Scientist: Our target is a WYL domain-containing protein from Sinobaca, possibly just one domain of it. The site lies mostly on strands, where hydrophobic side chains sit among lysines and arginines.

The target sequence is: MEGILERAMEEQAPVQLVYESKSGITQRTITIYKNDTERIIAYCHSKKAVRSFRKRCILAVQPIKKRYPAVI

The starting nanobody is: QVQLVESGGGLVQAGGSLKVSCAASGRTSSISITAWFRQAPGKEREFVSGIYSDGDTDYADSVKGRFTISRDNTKNTVSLQMDSLKPEDTAVYYCAASSFLRIDDWYAGLFDYWGQGTQVTVSS

A model of the two together, with the target as the first chain:
């Protein structure tokens, strides 16, 4: 997991995050800003906001294929 | 660089009121969020209240309805009006600032600038 987080942050590549919080399990697309010892700080694309995620509550992380913006 | 200076702390009786203020100087145009945190002896620093540059506010449940955060952009000052004070409100109150436009949690690690703190003591 740590290697995936570090590479995704360095590349600014979005990842799919499965996260367990008090309100349940969520799946989010994030771009990682910081990779600290116990937490990551990341932009959550669906909320358009920055938050922290506790590493011990991350159930899964995987790279996603880049989506190019639709040209209109 | 941003500098933050808190003022207005002191001793007050339970049920009383106090206003603390945070003056910002330096590159203040980079500030998007200002917040108050507090730390009581032997406890972790906790979020109290925050205000965005667009005027949106948020409060910890423990202070909601008693505390009011406000901003005076002409003086680069953010204030926290604290009413109906309780002994458990006793803490050092810290002003903090962040350049993030929006946040989804009030984690102290999202804030890059901090003041020195001002003591608020609520006696019974």
């Amino acid at each position: 997991m740590e290697g995936i987080l570090e590479r995704a942050m360095e590349e600014q590549a979005p990842v799919q995050l499965v996260y367990e919080s008090k309100s349940g399990i969520t799946q989010r697309t994030i771009t990682i800003y910081k990779n600290d010892t116990e937490r990551i700080i990341a932009y959550c694309h669906s909320k358009k906001a920055v938050r922290s995620f506790r590493k011990r509550c991350i159930l899964a992380v995987q790279p996603i294929k880049k989506r190019y913006p639709a040209v209109i | 660089q941003v500098q933050l200076v808190e003022s207005g702390g002191g001793l007050v009786q339970a049920g009383g009121s106090l206003k603390v203020s945070c003056a910002a100087s330096g590159r203040t145009s980079s500030i998007s969020i200002t917040a108050w945190f507090r730390q009581a002896p032997g406890k972790e620093r906790e979020f109290v209240s925050g205000i965005y540059s667009d005027g949106d506010t948020d409060y910890a449940d423990s202070v909601k309805g008693r505390f009011t955060i406000s901003r005076d952009n002409t003086k680069n000052t953010v204030s926290l009006q604290m009413d109906s004070l309780k002994p458990e409100d006793t803490a050092v109150y810290y002003c903090a600032a962040s350049s993030f436009l929006r946040i989804d949690d009030w984690y102290a690690g999202l804030f890059d600038y901090w003041g020195q703190g001002t003591q608020v003591t609520v006696s019974s």

Colleague: The nanobody meets that site through its CDR3 loop, and its numbering here is sequential rather than an antibody scheme. However plausible, all the structures and binding effects we discuss are predictions, not measurements.

Scientist: Trial 1 makes R102T, D104Y and L110E in the binder. What do the original residues do?

Colleague: R102 and D104 form backbone hydrogen bonds with target V50. R102 also rests on target A49, D104 lies against R51 and salt-bridges K47, and L110 covers I41. The edits are predicted to diminish binding greatly, and no reliable pose emerges. Removing an acid from a basic patch and putting one beside isoleucine could both cost.

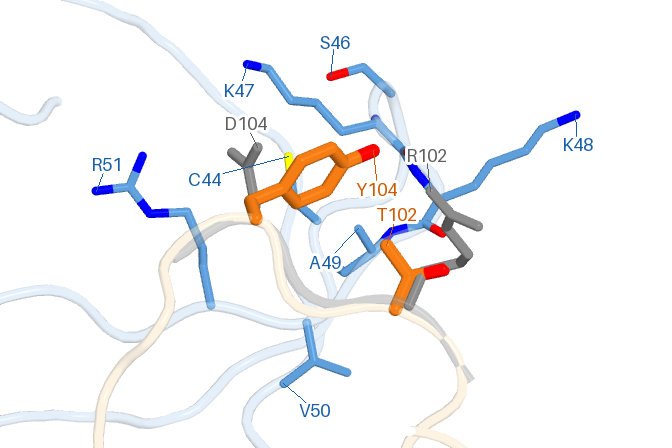
D104Y and R102T overlaid on the earlier pose near target K47, A49 and R51, with old side chains gray, new ones orange and target residues blue. The close-ups each come from a single predicted structure, whose polar contacts are dashed; the text goes by what most predictions agree on, which may be fewer bonds.

Scientist: Trial 2 pairs D104M with L110G, again replacing the partners of target K47 and I41.

Colleague: Predicted binding diminishes sharply against the start, with the placement uncertain. Methionine cannot form a salt bridge and glycine has no side chain to cover I41, so either may be responsible.

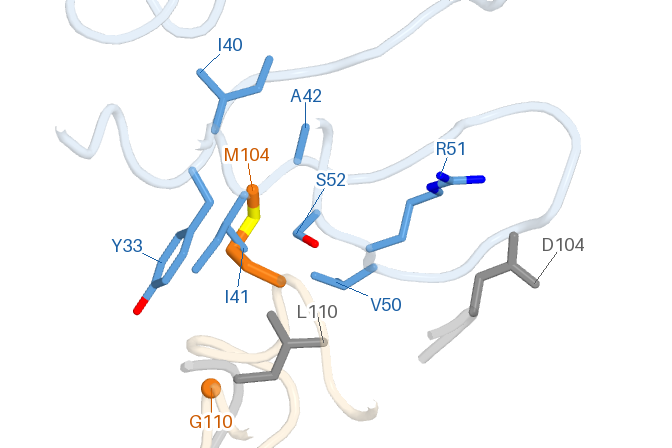
D104M and L110G overlaid on the earlier pose near target I41 and R51.

Scientist: What about I103V and Y107K in trial 3?

Colleague: I103 only grazes target A49 and V50, while Y107 leans on target R39 and S52. This pair is predicted to diminish binding greatly. There is no dependable pose, but a lysine near R39 might be repelled.

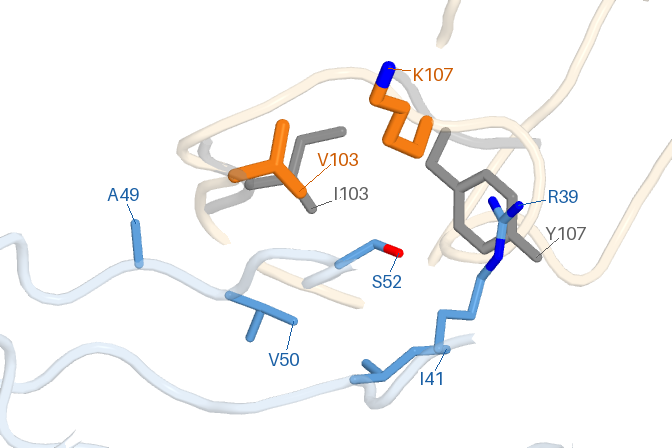
Y107K and I103V beside target R39, V50 and S52.

Scientist: Trial 4 combines D104E, Y107Q and G109L.

Colleague: That alters the partners of target K47 and R39, plus a glycine that brushes target I41. The combination is predicted to diminish binding, and its contacts are unresolved. Losing the ring or crowding the glycine's position may matter.

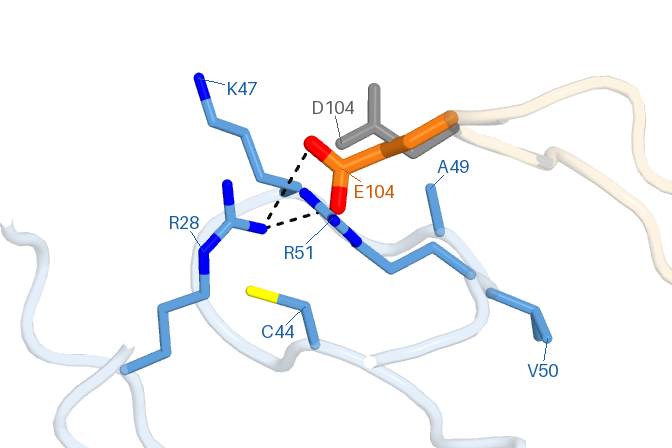
D104E among target R28, K47 and R51.

Scientist: Trial 5 uses I103S, D104V and G109D, changing the bridge to target K47 and the light contacts with A49, V50 and I41.

Colleague: Modelled binding diminishes steeply, without a trustworthy pose. Valine offers the basic patch no charge, which is one possible cause.

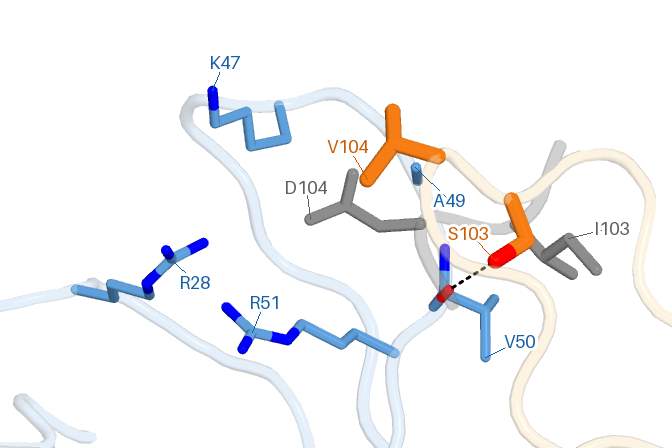
D104V and I103S near target K47, V50 and R51.

Scientist: Trial 6 takes just I103V and D104E, by target A49 and K47 respectively.

Colleague: These are predicted to boost binding, and both enter the running best. V103 still only skims the target. E104 keeps the backbone bond to target V50, lies along K47 and R51, and now salt-bridges R28, while binder Y107 gains target I41. The longer acid probably fits this basic cluster better, though neither edit is tested alone. Both appeared in earlier losing trials, which points to their companions there.

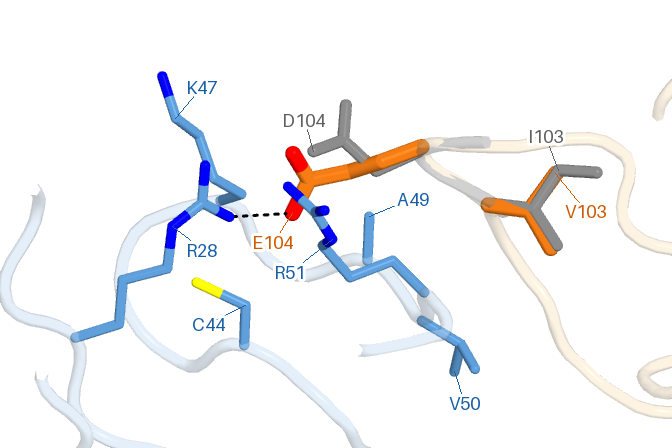
D104E and I103V with target R28, K47, V50 and R51.

Scientist: On that new base, trial 7 makes D105N and L110I.

Colleague: D105 touches target R51 and hydrogen-bonds to the backbone and side chain of S52, while L110 sits on target I41. The edits are predicted to diminish binding greatly, leaving no clear pose. Asparagine swaps an accepting oxygen for a donor group, which could disrupt the S52 bonds.

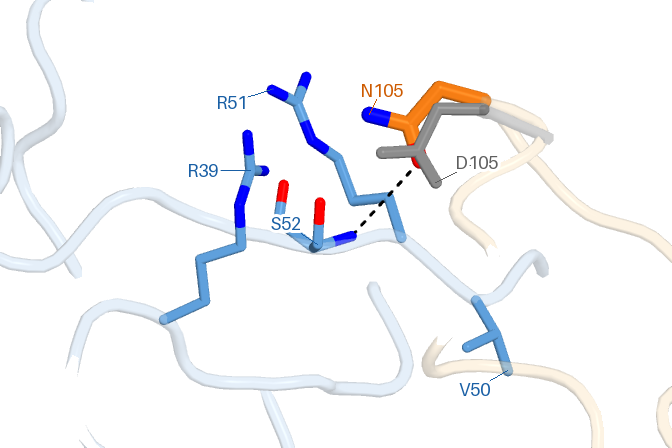
D105N beside target R51 and S52.

Scientist: And trial 8, with E104K and G109T?

Colleague: E104 pairs with target R28, and G109 lightly meets target K34 and I41. Computed binding diminishes heavily. The geometry is uncertain, but lysine would plausibly be repelled by target R28, K47 and R51.

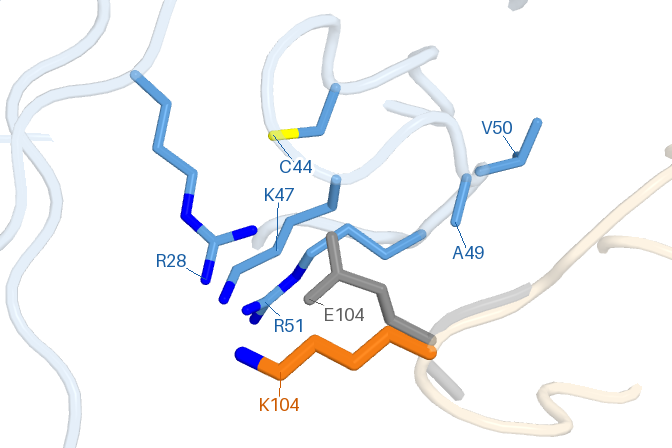
E104K overlaid on the earlier pose among target R28, K47 and R51.

Scientist: Trial 9 tries E104D and D105A, at the acids bonded to target R28 and S52.

Colleague: Together they are predicted to diminish binding greatly, with no settled pose. Aspartate at 104 was compatible with the starting interface, so suspicion falls more on alanine, whose side chain cannot hydrogen-bond.

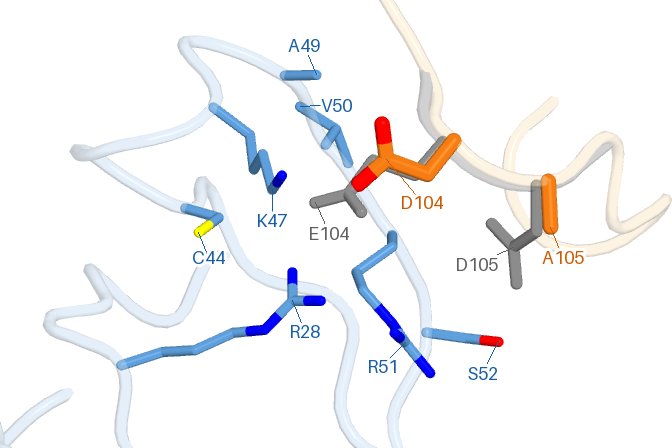
E104D and D105A overlaid on the earlier pose near target R28, R51 and S52.

Scientist: Trial 10 brings F100P, E104K and Y107E.

Colleague: F100 nestles against target Y33, I41 and V50, E104 bridges to target R28, and Y107 covers target R39, I41 and S52. Expected binding diminishes severely, and the binder cannot be placed reliably. Stripping both rings while reversing a charge probably harms packing and attraction together.

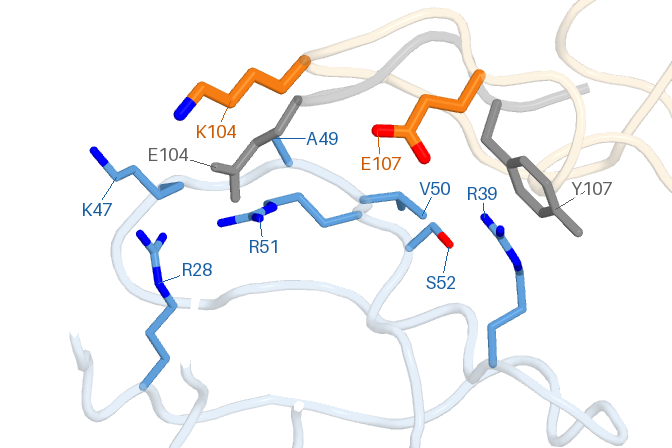
E104K and Y107E near target R28, R39 and R51.

Scientist: Trial 11 has F100W, R102Q and L110Q, where the old residues touch target Y33, A49 and I41 respectively.

Colleague: This set is predicted to diminish binding greatly, again without a credible pose. Tryptophan may be too bulky, or glutamine too polar for I41.

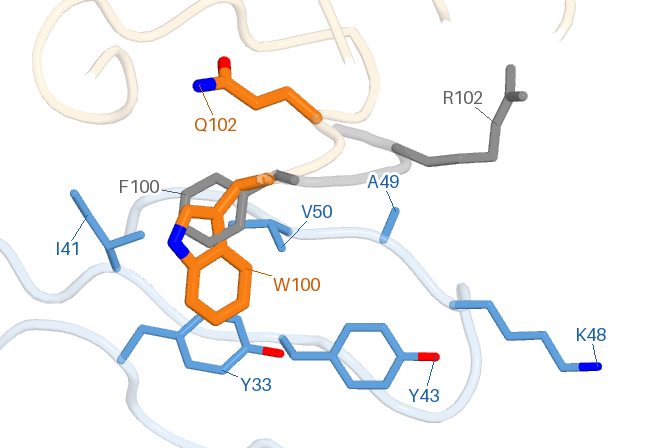
F100W and R102Q overlaid on the earlier pose near target Y33, I41 and A49.

Scientist: Trial 12 makes F100I, R102K and E104D, at the contacts with target Y33, A49 and R28.

Colleague: Predicted binding diminishes. K102 preserves arginine's contacts, and D104 salt-bridges target R28, K47 and R51, but I100 keeps only target V50, losing Y33 and I41. The missing ring is a likely cost, and extra salt bridges evidently do not guarantee a gain.

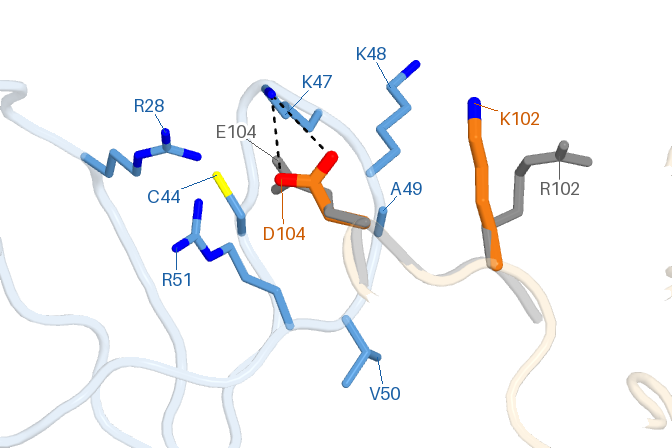
E104D and R102K beside target R28, K47, A49 and R51.

Scientist: What happens with S32G and F100Y in trial 13?

Colleague: Binder S32, in CDR1, has no lasting target contact, and F100 lies on target Y33, I41 and V50. The pair is predicted to boost binding and joins the running best. Y100 retains those contacts, G32 makes none, and binder Y107 loses target I41. The contacts do not explain the gain.

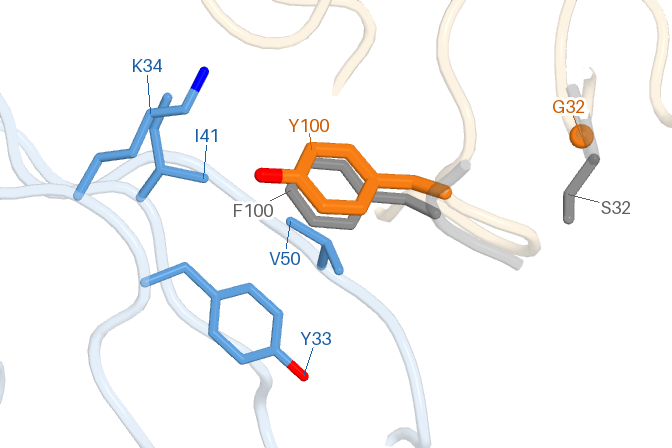
F100Y and S32G with target Y33, I41 and V50.

Scientist: Trial 14 adds S98T, L101P and L110I. Of those positions, only 110 steadily touches the target, at I41.

Colleague: The edits are predicted to boost binding, and all carry forward. I110 spans target I41, V50 and R51. Binder Y107 regains I41 as Y100 loses it, and the G109 backbone hydrogen-bonds to target K34. Isoleucine may fit better, or T98 and P101, still without steady contacts, may shape the loop. This also makes D105N the likelier problem in trial 7.

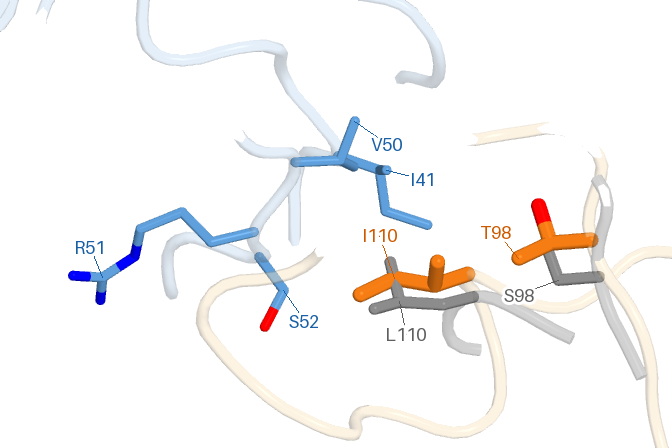
L110I and S98T with target I41, V50 and R51.

Scientist: Trial 15 exchanges residues through D105Y and Y107D. Currently the acid bonds to target S52, and the ring rests on R39, I41 and S52.

Colleague: The exchange is predicted to diminish binding greatly. Y105 touches only target R51, while D107 salt-bridges target R39 and hydrogen-bonds to S52. Binder Y100 gains I41 and E104 bridges to R51, but G109 loses its K34 bond and I110 loses I41. The new pairings apparently cannot replace the original hydrogen bonds and packing.

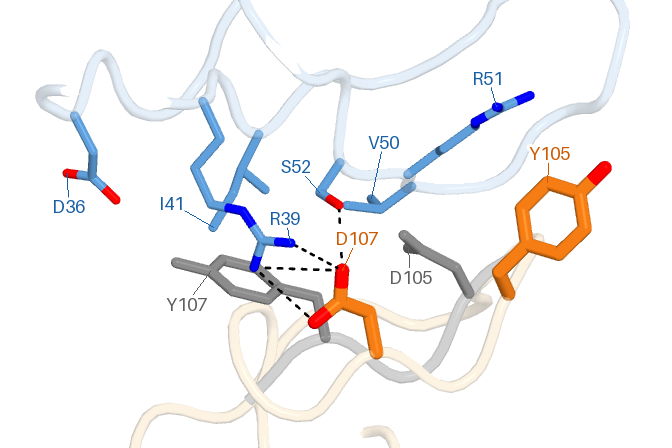
D105Y and Y107D near target R39, R51 and S52.

Scientist: Trial 16 introduces Y100R, at the ring on target Y33 and V50, and D105L, at the acid on target R51 and S52.

Colleague: Modelled binding diminishes drastically, and the pose is indeterminate. Leucine cannot make the S52 bonds, and arginine probably suits the hydrophobic patch poorly.

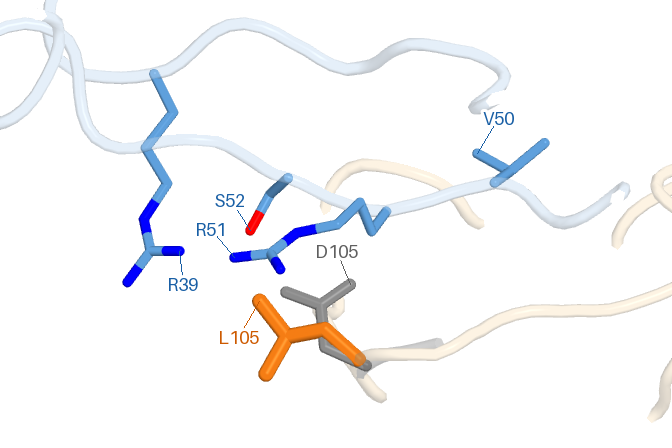
D105L overlaid on the earlier pose beside target R51 and S52.

Scientist: Trial 17 tests E104D and G109A, whose current partners include target R28 and K34 respectively.

Colleague: They are predicted to diminish binding. D104 bridges to target R51 instead of R28, and both positions keep their backbone bonds. The shorter acid can reach R28, as in trial 12, but may sit less comfortably. Alternatively, alanine may strain the loop.

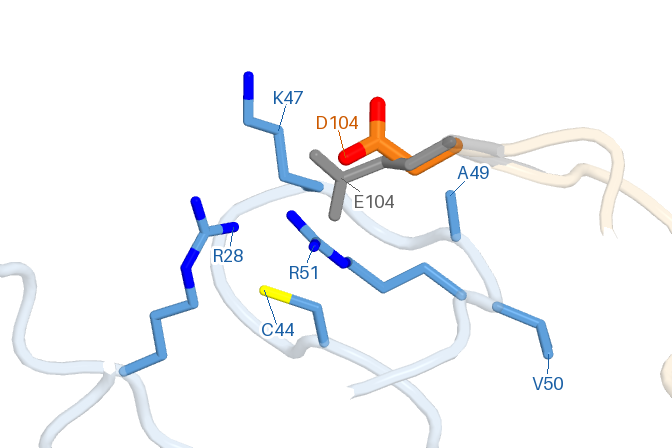
E104D among target R28, K47 and R51.

Scientist: Trial 18 makes R102M and E104P, at the residues whose backbones bond to target V50.

Colleague: Computed binding diminishes greatly, with no convincing pose. Proline lacks both an amide hydrogen and a charge, so it could disrupt the backbone pairing as well as the bridge to target R28.

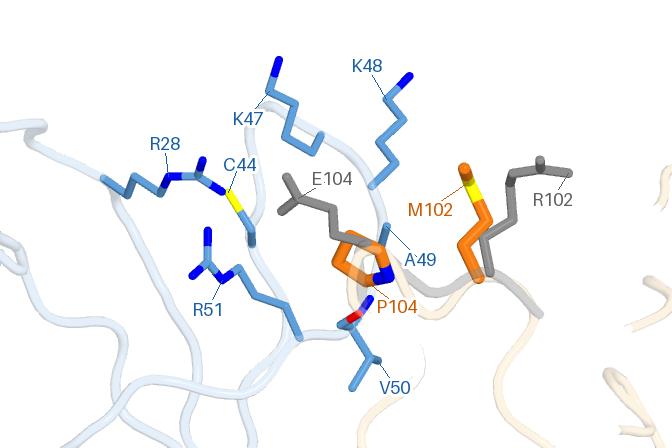
E104P and R102M overlaid on the earlier pose near target R28, A49 and V50.

Scientist: Which design comes out best overall?

Colleague: The one from trial 14, carrying S32G, S98T, F100Y, L101P, I103V, D104E and L110I. Together these are predicted to boost binding greatly over the start, with a confidently modelled interface.

Its sequence is: QVQLVESGGGLVQAGGSLKVSCAASGRTSSIGITAWFRQAPGKEREFVSGIYSDGDTDYADSVKGRFTISRDNTKNTVSLQMDSLKPEDTAVYYCAATSYPRVEDWYAGIFDYWGQGTQVTVSS

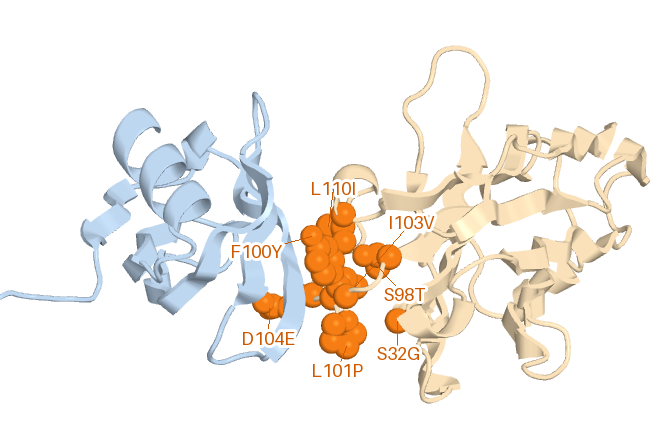
The final complex, with the target pale blue, the binder pale orange and side chains that differ from the start as orange spheres.

Scientist: So what does this target want from a binder?

Colleague: The predictions favor a CDR3 that pairs its backbone with target V50 through positions 102 and 104, and offers acids to the basic surface. That means glutamate at 104 for target R28, K47 and R51, and aspartate at 105 for target S52. Binder G109 and D112 engage target K34, through a backbone bond and a salt bridge respectively.

For packing, they favor tyrosine or phenylalanine at 100 against target Y33 and V50, tyrosine at 107 across target R39 and I41, and isoleucine or leucine at 110 over I41. They disfavor a neutral or positive residue at 104, replacing D105, removing either ring, enlarging G109, or making 110 polar. Every trial combines edits, so these preferences for single positions remain inferences.